# Variants of an antibody Fv against an archaeal hydrogenase

## The starting design and its site

The starting design was a 231-residue antibody Fv, modelled against a patch of strands and loops on an archaeal hydrogenase. The target sequence may represent only one domain of that protein.

Target: MCIAAPAKIVEINDNIATCDFGGVKQEAKLDLVEADIGSYVLIHSGYAIEVLTEEAAKESLNAWNELLEELENE

Starting design: VH: QVQLVQSGAEVKKPGASVKVSCKASGYTSDLALFNWMRQAPGQGLEWMGWIAIFNRKIKYADKFQGRVTFTLDTSISTAYMELSRLRSDDTAVYYCARMELDHDYLDYWGQGTLVTVSS VL: DVVMTQSPLSLPVTLGQPASISCRSSQSLLALLGDILLHWYLQKPGQSPQLLIYKVSNRASGVPDRFSGSGSGTDFTLKISRVEAEDVGVYYCMQSVAASDTFGQGTKLEIK

Predicted complex (target, then binder):
Amino acid sequence: MCIAAPAKIVEINDNIATCDFGGVKQEAKLDLVEADIGSYVLIHSGYAIEVLTEEAAKESLNAWNELLEELENE
Amino acid sequence: QVQLVQSGAEVKKPGASVKVSCKASGYTSDLALFNWMRQAPGQGLEWMGWIAIFNRKIKYADKFQGRVTFTLDTSISTAYMELSRLRSDDTAVYYCARMELDHDYLDYWGQGTLVTVSS
Amino acid sequence: DVVMTQSPLSLPVTLGQPASISCRSSQSLLALLGDILLHWYLQKPGQSPQLLIYKVSNRASGVPDRFSGSGSGTDFTLKISRVEAEDVGVYYCMQSVAASDTFGQGTKLEIK
């Protein structure tokens, strides 16, 4: 099972979002979703494809943080 | 392999509507768009819009906004295009084509559906 | 909308000779991930269009190496090094960068 890492929209310009994941910025086209600044999105091939609820995003980020901690301790 | 099979030719009168189907088989992902194009006799390809399979988001080309409707029936893997208030200049071959998001090009095309609008 | 302009619109070619088709876009076709989203399709007589070249210069599966694509910015070219009888049809350039799939007018290639 692949754990997708949600990114938070911090800026939107001409339907292109700047998204943040752990301090790393990447851009995504919003043509396929309805999202605003502060939304958490999953990104595929430069497109935002899903908007997560804050709860779902928090759960996903927690799973990612746990995985990263396990890799550091090994 | 992916295959797109469209519904058969139709003859309509001005003012009527037509609904063209496009049934897909052999695909493995819903991260794709169904695109619709048309081609009037002796003319080039004209893009009409797309519908996203995974969330049903739609974009219509400006020229067709208000006259065209795209729908999906995912239980039978079929996309539909309905064009209303037909005019004689809507006579064309209508194509569906599938674009995978990670490709950004039209991989697979249906065989085309001739719609003839005659007064 | 992105406007795609092809030239020539009619291209009679002697069998075995080279052919060149130009496509110009009204704006850059550079995508966020760095690909240039300019593609070429061939519609043979009586058939649906088929993918020939994707992302400027990549040949689709089964496309002979006598077909090549090039270009940057807003100017793109499709070349056929030696035209064969099976190459007859209408060639379209197409862009997919603007969340729309707009085509050039088409170039009809014929053997003269």
């Amino acid at each position: 099972m692949c754990i997708a890492a949600p990114a938070k929209i911090v800026e939107i310009n001409d339907n292109i979002a700047t998204c943040d994941f752990g301090g790393v910025k990447q851009e995504a086209k919003l043509d396929l979703v309805e999202a605003d600044i502060g939304s958490y999105v999953l990104i595929h091939s430069g497109y935002a494809i899903e908007v997560l609820t804050e709860e779902a995003a928090k759960e996903s980020l927690n799973a990612w943080n746990e995985l990263l901690e396990e890799l550091e301790n090994e | 392999q992916v295959q797109l099979v469209q519904s058969g030719a139709e003859v309509k009168k001005p003012g009527a509507s037509v609904k063209v189907s496009c049934k897909a088989s052999g695909y493995t992902s819903d991260l794709a768009l169904f695109n619709w194009m048309r081609q009037a006799p002796g003319q080039g390809l004209e893009w009409m819009g797309w519908i996203a399979i995974f969330n049903r988001k739609i974009k219509y080309a400006d020229k067709f906004q208000g006259r065209v409707t795209f729908t999906l029936d995912t239980s039978i893997s079929t996309a539909y295009m309905e064009l209303s208030r037909l005019r004689s200049d809507d006579t064309a071959v209508y194509y569906c084509a599938r674009m995978e998001l990670d490709h950004d090009y039209l991989d697979y095309w249906g065989q085309g559906t001739l719609v003839t609008v005659s007064s | 909308d992105v406007v795609m302009t092809q030239s020539p619109l009619s291209l009679p070619v002697t069998l075995g000779q080279p052919a060149s088709i130009s496509c110009r876009s009204s704006q850059s076709l550079l995508a966020l991930l760095g690909d240039i989203l300019l593609h070429w399709y061939l519609q043979k007589p009586g058939q649906s269009p088929q993918l020939l070249i994707y992302k400027v210069s990549n040949r689709a599966s089964g496309v002979p190496d006598r077909f090549s694509g090039s270009g940057s910015g807003t100017d793109f070219t499709l070349k056929i090094s030696r035209v064969e009888a099976e190459d007859v049809g209408v060639y379209y350039c197409m862009q997919s960068v603007a969340a729309s799939d707009t085509f050039g007018q088409g170039t009809k290639l014929e053997i003269k």

All structures and binding outcomes described here came from computation rather than experiment. Numbering is sequential along each chain. The prefixes H: and L: mark the binder's heavy and light chains, and target residues carry no prefix.

Target L32 lay among H:W50, H:F54, H:K57 and H:L101, with its backbone hydrogen-bonded to H:N55. H:F54 also touched target I49, and H:K57 formed a salt bridge with E34. Target Y47 rested against H:L101 and shared a hydrogen bond with H:D104, while H:L31 met target H44.

In the light chain, L:L32 covered target I16, E27, A28 and K29, and L:L33 lay over S45 and G46. The backbone of L:V97 hydrogen-bonded to target K29, and L:A99 leaned on D31. Each step was made from, and compared with, the best design so far, called the baseline.

## CDR-L1 and CDR-H2

After L:L32V, the binder was predicted to hold the target more tightly than the baseline did. Valine kept the contacts with target I16, E27 and K29 and exchanged A28 for G46. The shorter, branched side chain may have let CDR-L1 settle closer to this surface. The change was carried forward.

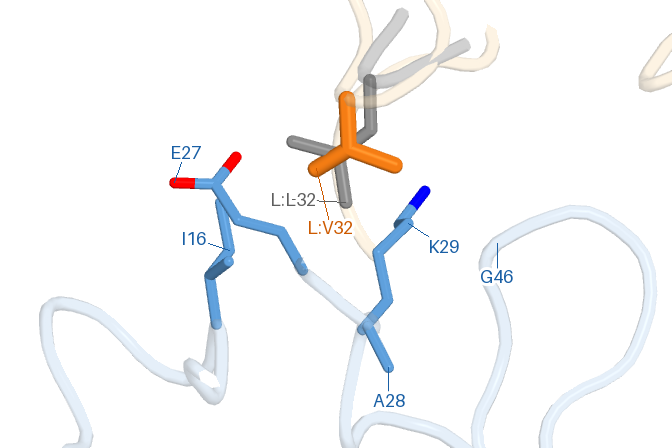
L:L32V beside target I16, E27, A28, K29 and G46, with the old side chain in gray, the new one in orange and target residues in blue. Here and below, any dashes link polar atoms that lie close in one sampled model; the text goes by what most predictions agree on, which may be fewer bonds.

H:F54Y was classed as neutral for predicted affinity. Phenylalanine had touched target L32 and I49, whereas tyrosine kept only I49 and hydrogen-bonded to its backbone. H:D104 also stopped packing against target Y47. The new bond plausibly offset the lost packing, and the baseline stood.

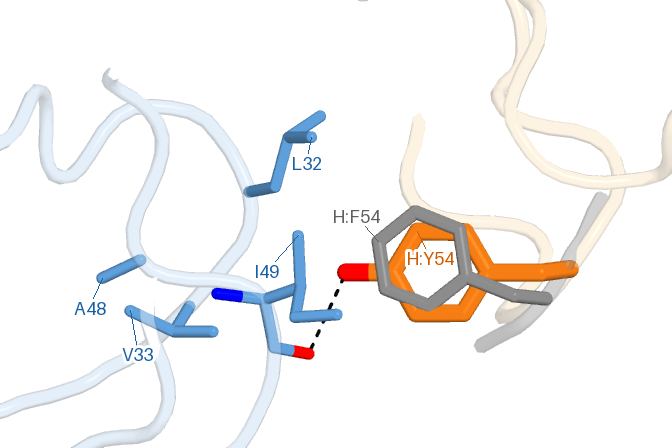
H:F54Y with target L32, V33, A48 and I49.

In the models, H:N55D appeared to compromise binding severely. Asparagine had hydrogen-bonded to the backbone of target L32, but the variant could not be placed reliably. Aspartate lacks the amide's hydrogen-bond donor and brings negative charge toward an already acidic loop, either of which could have mattered. Asparagine was retained.

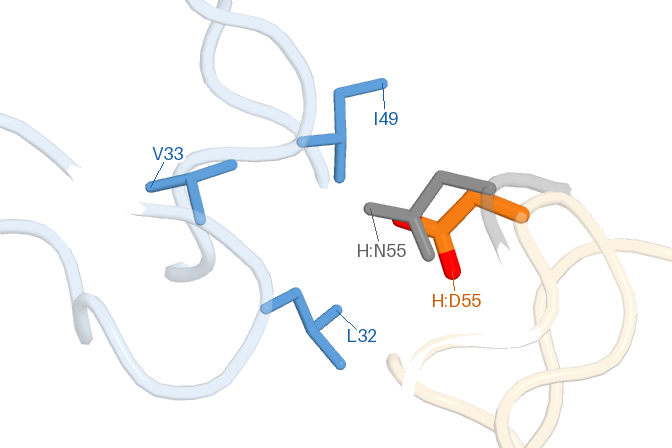
H:N55D with target L32, V33 and I49.

## The surface around target H44 and the acidic loop

The H:L31F/H:I58T/L:L33M variant looked like a far worse binder in the predictions and was set aside. H:L31 had met target H44, L:L33 had covered S45 and G46, and H:I58 had made no lasting contact. No dependable arrangement emerged for the variant, and the loss could not be assigned to any one change.

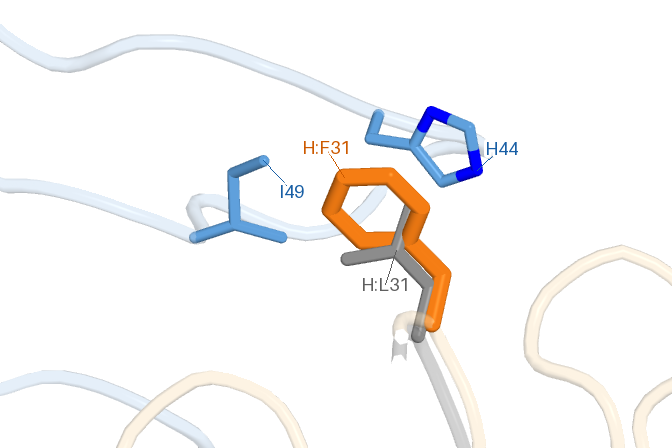
H:L31F with target H44 and I49.

H:K57R left predicted binding essentially unmoved. Arginine preserved the salt bridge with target E34 and the packing against L32, adding contact with V33 but losing the hydrogen bond to the D31 backbone. Either long, positive side chain seemed to suit this acidic loop, and lysine stayed.

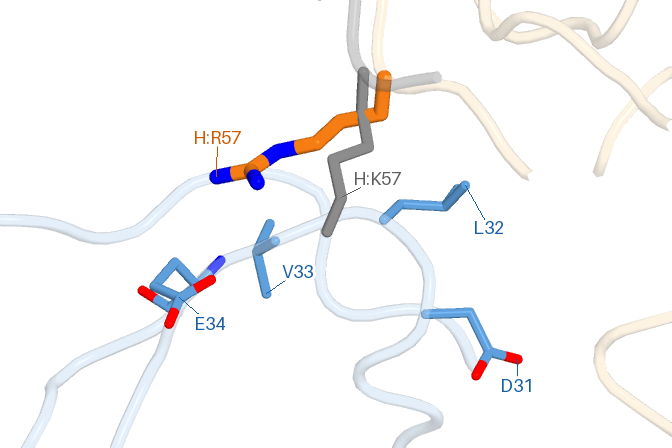
H:K57R with target D31, L32, V33 and E34.

After H:M99E/L:L33Q/L:A99S, the modelled grip on the target was looser than the baseline's. Neither residue at H:99 made steady contact. L:Q33 replaced packing on target S45 and G46 with a hydrogen bond to the S45 backbone. L:S99 packed against and hydrogen-bonded to target D31, which alanine had only grazed, and H:D102 gained hydrogen bonds to H44 and S45. These polar contacts may not have repaid the cost of shedding water, although no change was isolated. None was kept.

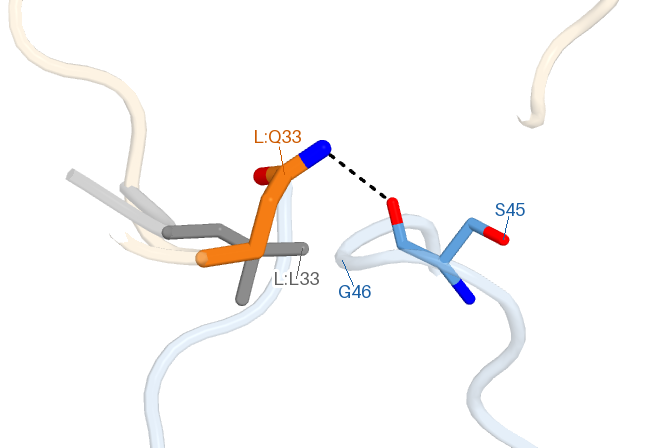
L:L33Q with target S45 and G46.

H:D102T was classed as reducing predicted affinity and was dropped. Aspartate had only brushed target S45, and the variant's placement was uncertain, so the contacts did not explain the loss.

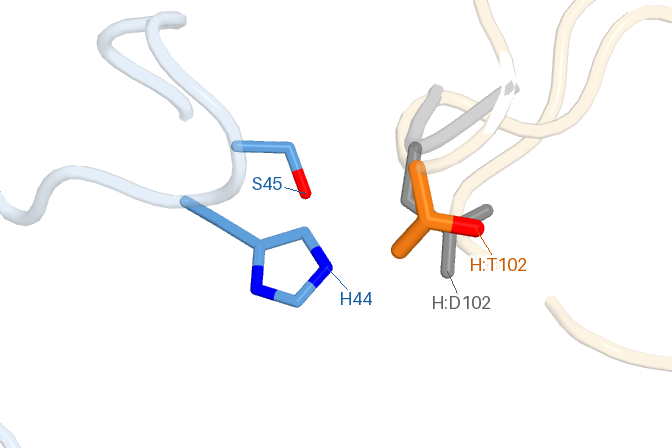
H:D102T with target H44 and S45.

By the calculations, H:L31T appeared to weaken binding greatly. Leucine had rested on target H44, whereas the threonine variant gave no trustworthy bound structure. A shorter, more polar side chain may have been unable to cover the histidine ring. Leucine remained.

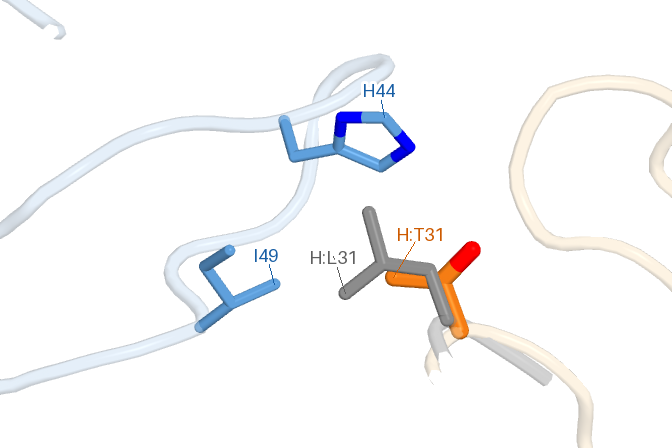
H:L31T with target H44 and I49.

## CDR-L1 over target S45, G46 and K29

The L:L33N variant looked like a worse binder than the baseline when modelled. Leucine's packing on target S45 and G46 disappeared, and asparagine found no steady partner. H:D102 gained hydrogen bonds to target H44 and S45, which apparently did not compensate in this background. The change was discarded.

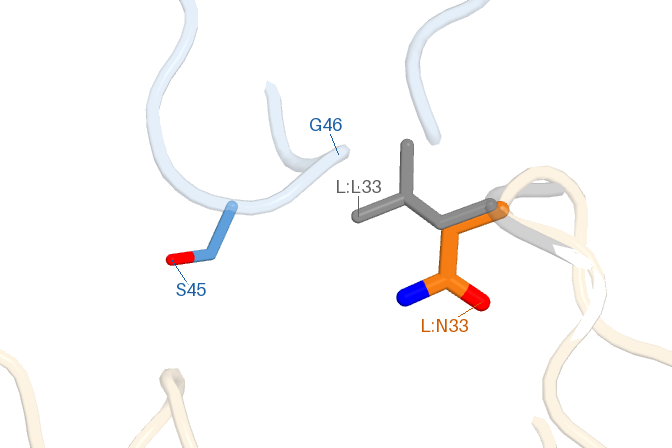
L:L33N with target S45 and G46.

L:L33F impaired predicted binding and was not adopted. Phenylalanine still touched target G46 but lost S45. Hydrophobicity alone therefore seemed insufficient, perhaps because a rigid ring followed this loop less closely than leucine did.

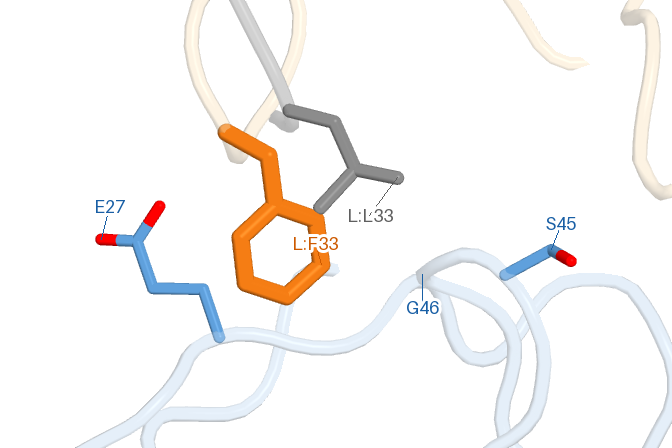
L:L33F with target E27, S45 and G46.

After L:A31D, the binder was expected to hold on more tightly than the baseline. Alanine had made no persistent contact, but aspartate formed a salt bridge with target K29, and H:D104 gained one to the same lysine. Pairing that positive charge with carboxylates from both chains probably accounted for the gain. The change joined the baseline.

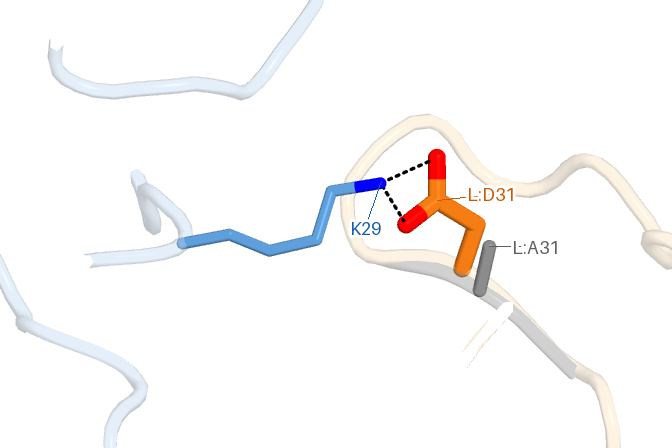
L:A31D with target K29.

## The CDR3 loops and their neighbours

H:F34M/L:S96T/L:D101H was classed as enhancing predicted affinity. None of these positions contacted the target steadily before or after, and H:K57 lost a hydrogen bond to the backbone of target V33. The contacts thus offered no explanation, though an indirect effect on loop shape was possible. All three changes were carried forward, with their individual contributions unknown.

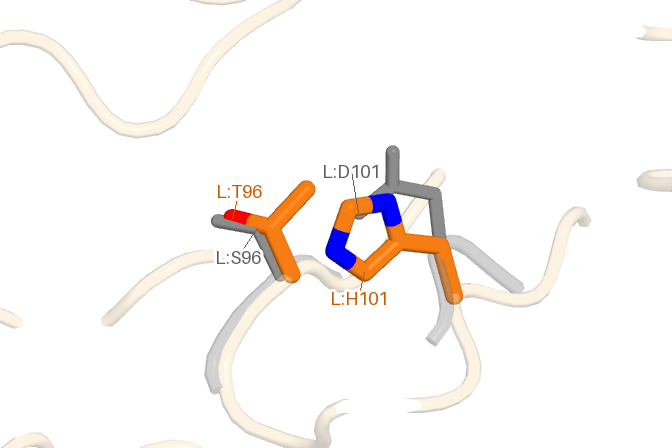
L:S96T and L:D101H, with no target residue near enough to be drawn.

In the models, H:W50L/H:M99K/H:L101I appeared to compromise binding badly. Both H:50 and H:101 lost contact with target L32, although isoleucine kept Y47, which H:99 continued to graze. H:K57 lost its hydrogen bond to the target D31 backbone. Elsewhere, H:L33 reached target L32, H:K59 met D31 and H:D102 hydrogen-bonded to H44. Loosening the enclosure of target L32 was a plausible cause, but the changes were not tested separately. The baseline stood.

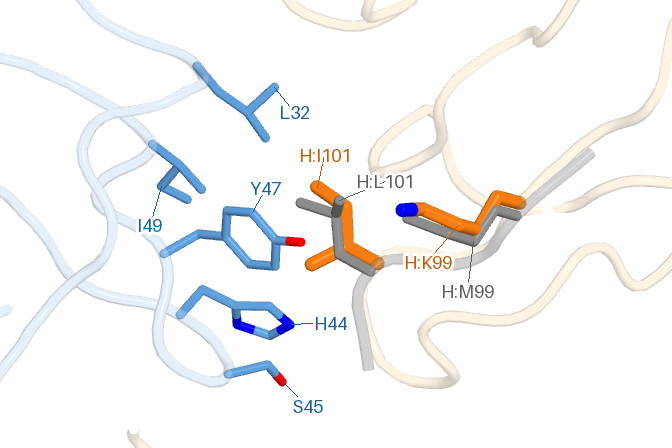
H:L101I and H:M99K with target L32, H44, S45, Y47 and I49.

The L:A99K variant looked neither better nor worse in predicted binding. Lysine kept the contact with target D31 and added packing and a hydrogen bond with Y47, while H:L33 reached target L32. However, its charge lay close to target K29, and repulsion may have cancelled those gains. Alanine was retained.

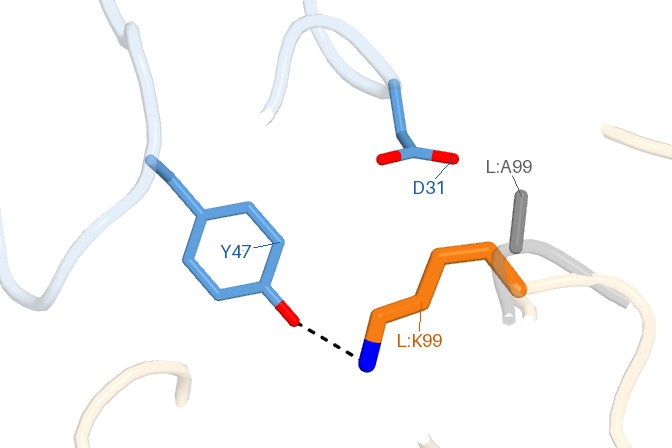
L:A99K with target D31 and Y47.

H:L106F/L:L33N/L:A99S made little difference to computed binding and was not carried forward. H:106 still lacked steady contact, L:S99 touched target D31 as alanine had, and H:L33 gained contact with target L32. L:N33 gave up leucine's packing but this time hydrogen-bonded to the target S45 backbone. Its earlier penalty therefore seemed to depend on context, whether the accompanying changes or the newer baseline.

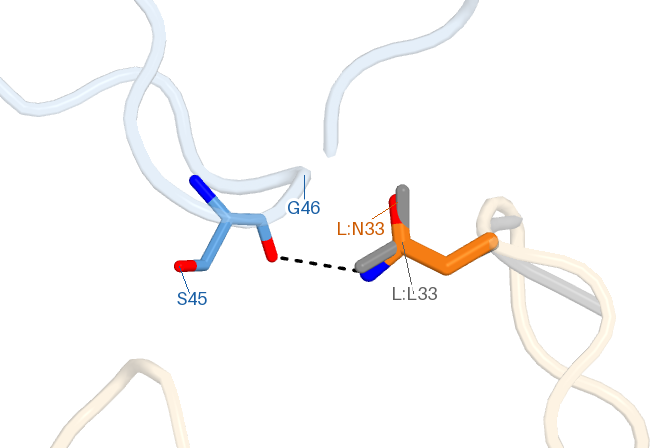
L:L33N, within the combined variant, with target S45 and G46.

After H:L31T/H:F54I/H:L101V, the binder was predicted to hold the target far more loosely, and the baseline was kept. The original residues had covered target H44, L32, I49 and Y47, but the variant could not be positioned with confidence. H:L31T had produced a large loss alone and may have sufficed here, leaving the effects of the other changes unresolved.

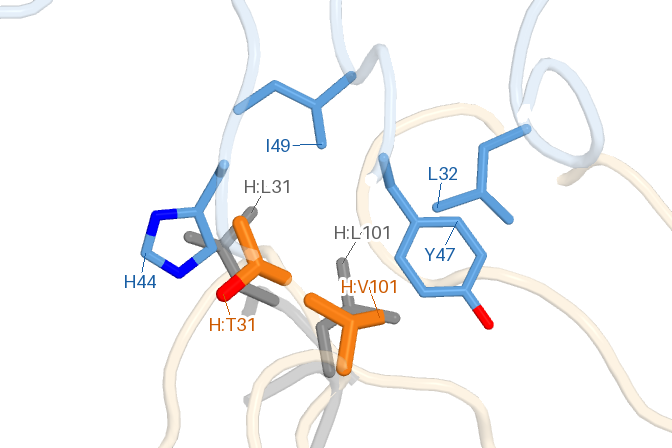
H:L101V and H:L31T with target L32, H44, Y47 and I49.

## The interface as a whole

The best design combined L:L32V, L:A31D and H:F34M/L:S96T/L:D101H. Its predicted binding was far better than that of the starting design, and its interface was modelled with moderate confidence.

Final design: VH: QVQLVQSGAEVKKPGASVKVSCKASGYTSDLALMNWMRQAPGQGLEWMGWIAIFNRKIKYADKFQGRVTFTLDTSISTAYMELSRLRSDDTAVYYCARMELDHDYLDYWGQGTLVTVSS VL: DVVMTQSPLSLPVTLGQPASISCRSSQSLLDVLGDILLHWYLQKPGQSPQLLIYKVSNRASGVPDRFSGSGSGTDFTLKISRVEAEDVGVYYCMQTVAASHTFGQGTKLEIK

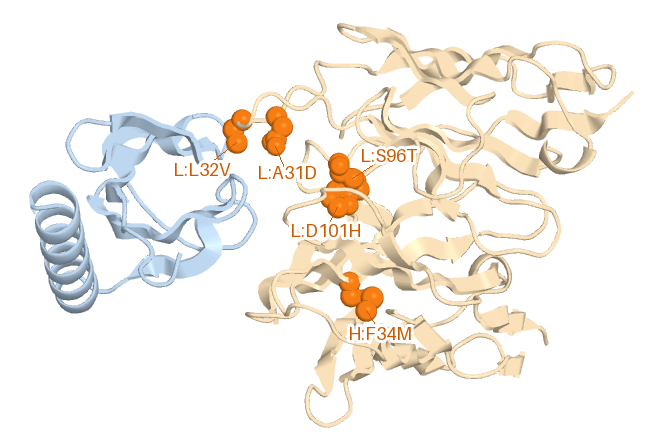
The whole final complex, with the target in pale blue, the binder in pale orange and side chains that differ from the start as orange spheres.

The predictions favored a hydrophobic enclosure for target L32, built from H:W50, H:L101 and an aromatic residue at H:54. Beside it, they favored a neutral amide at H:55 for the target backbone and lysine or arginine at H:57 for target E34. Target K29 was best served by aspartates at L:31 and H:104, the latter also engaging Y47. Aliphatic side chains were preferred at the other packing sites: valine at L:32, leucine at H:31 against target H44 and, less strictly, leucine at L:33 over S45 and G46. L:99 was more tolerant.

The predictions disfavored aspartate at H:55, threonine at H:31 or H:102, phenylalanine or an unaccompanied asparagine at L:33, and combinations that trimmed the side chains around target L32. Extra hydrogen bonds did not by themselves improve modelled binding, which fared best when existing packing was preserved and the target's charges were paired.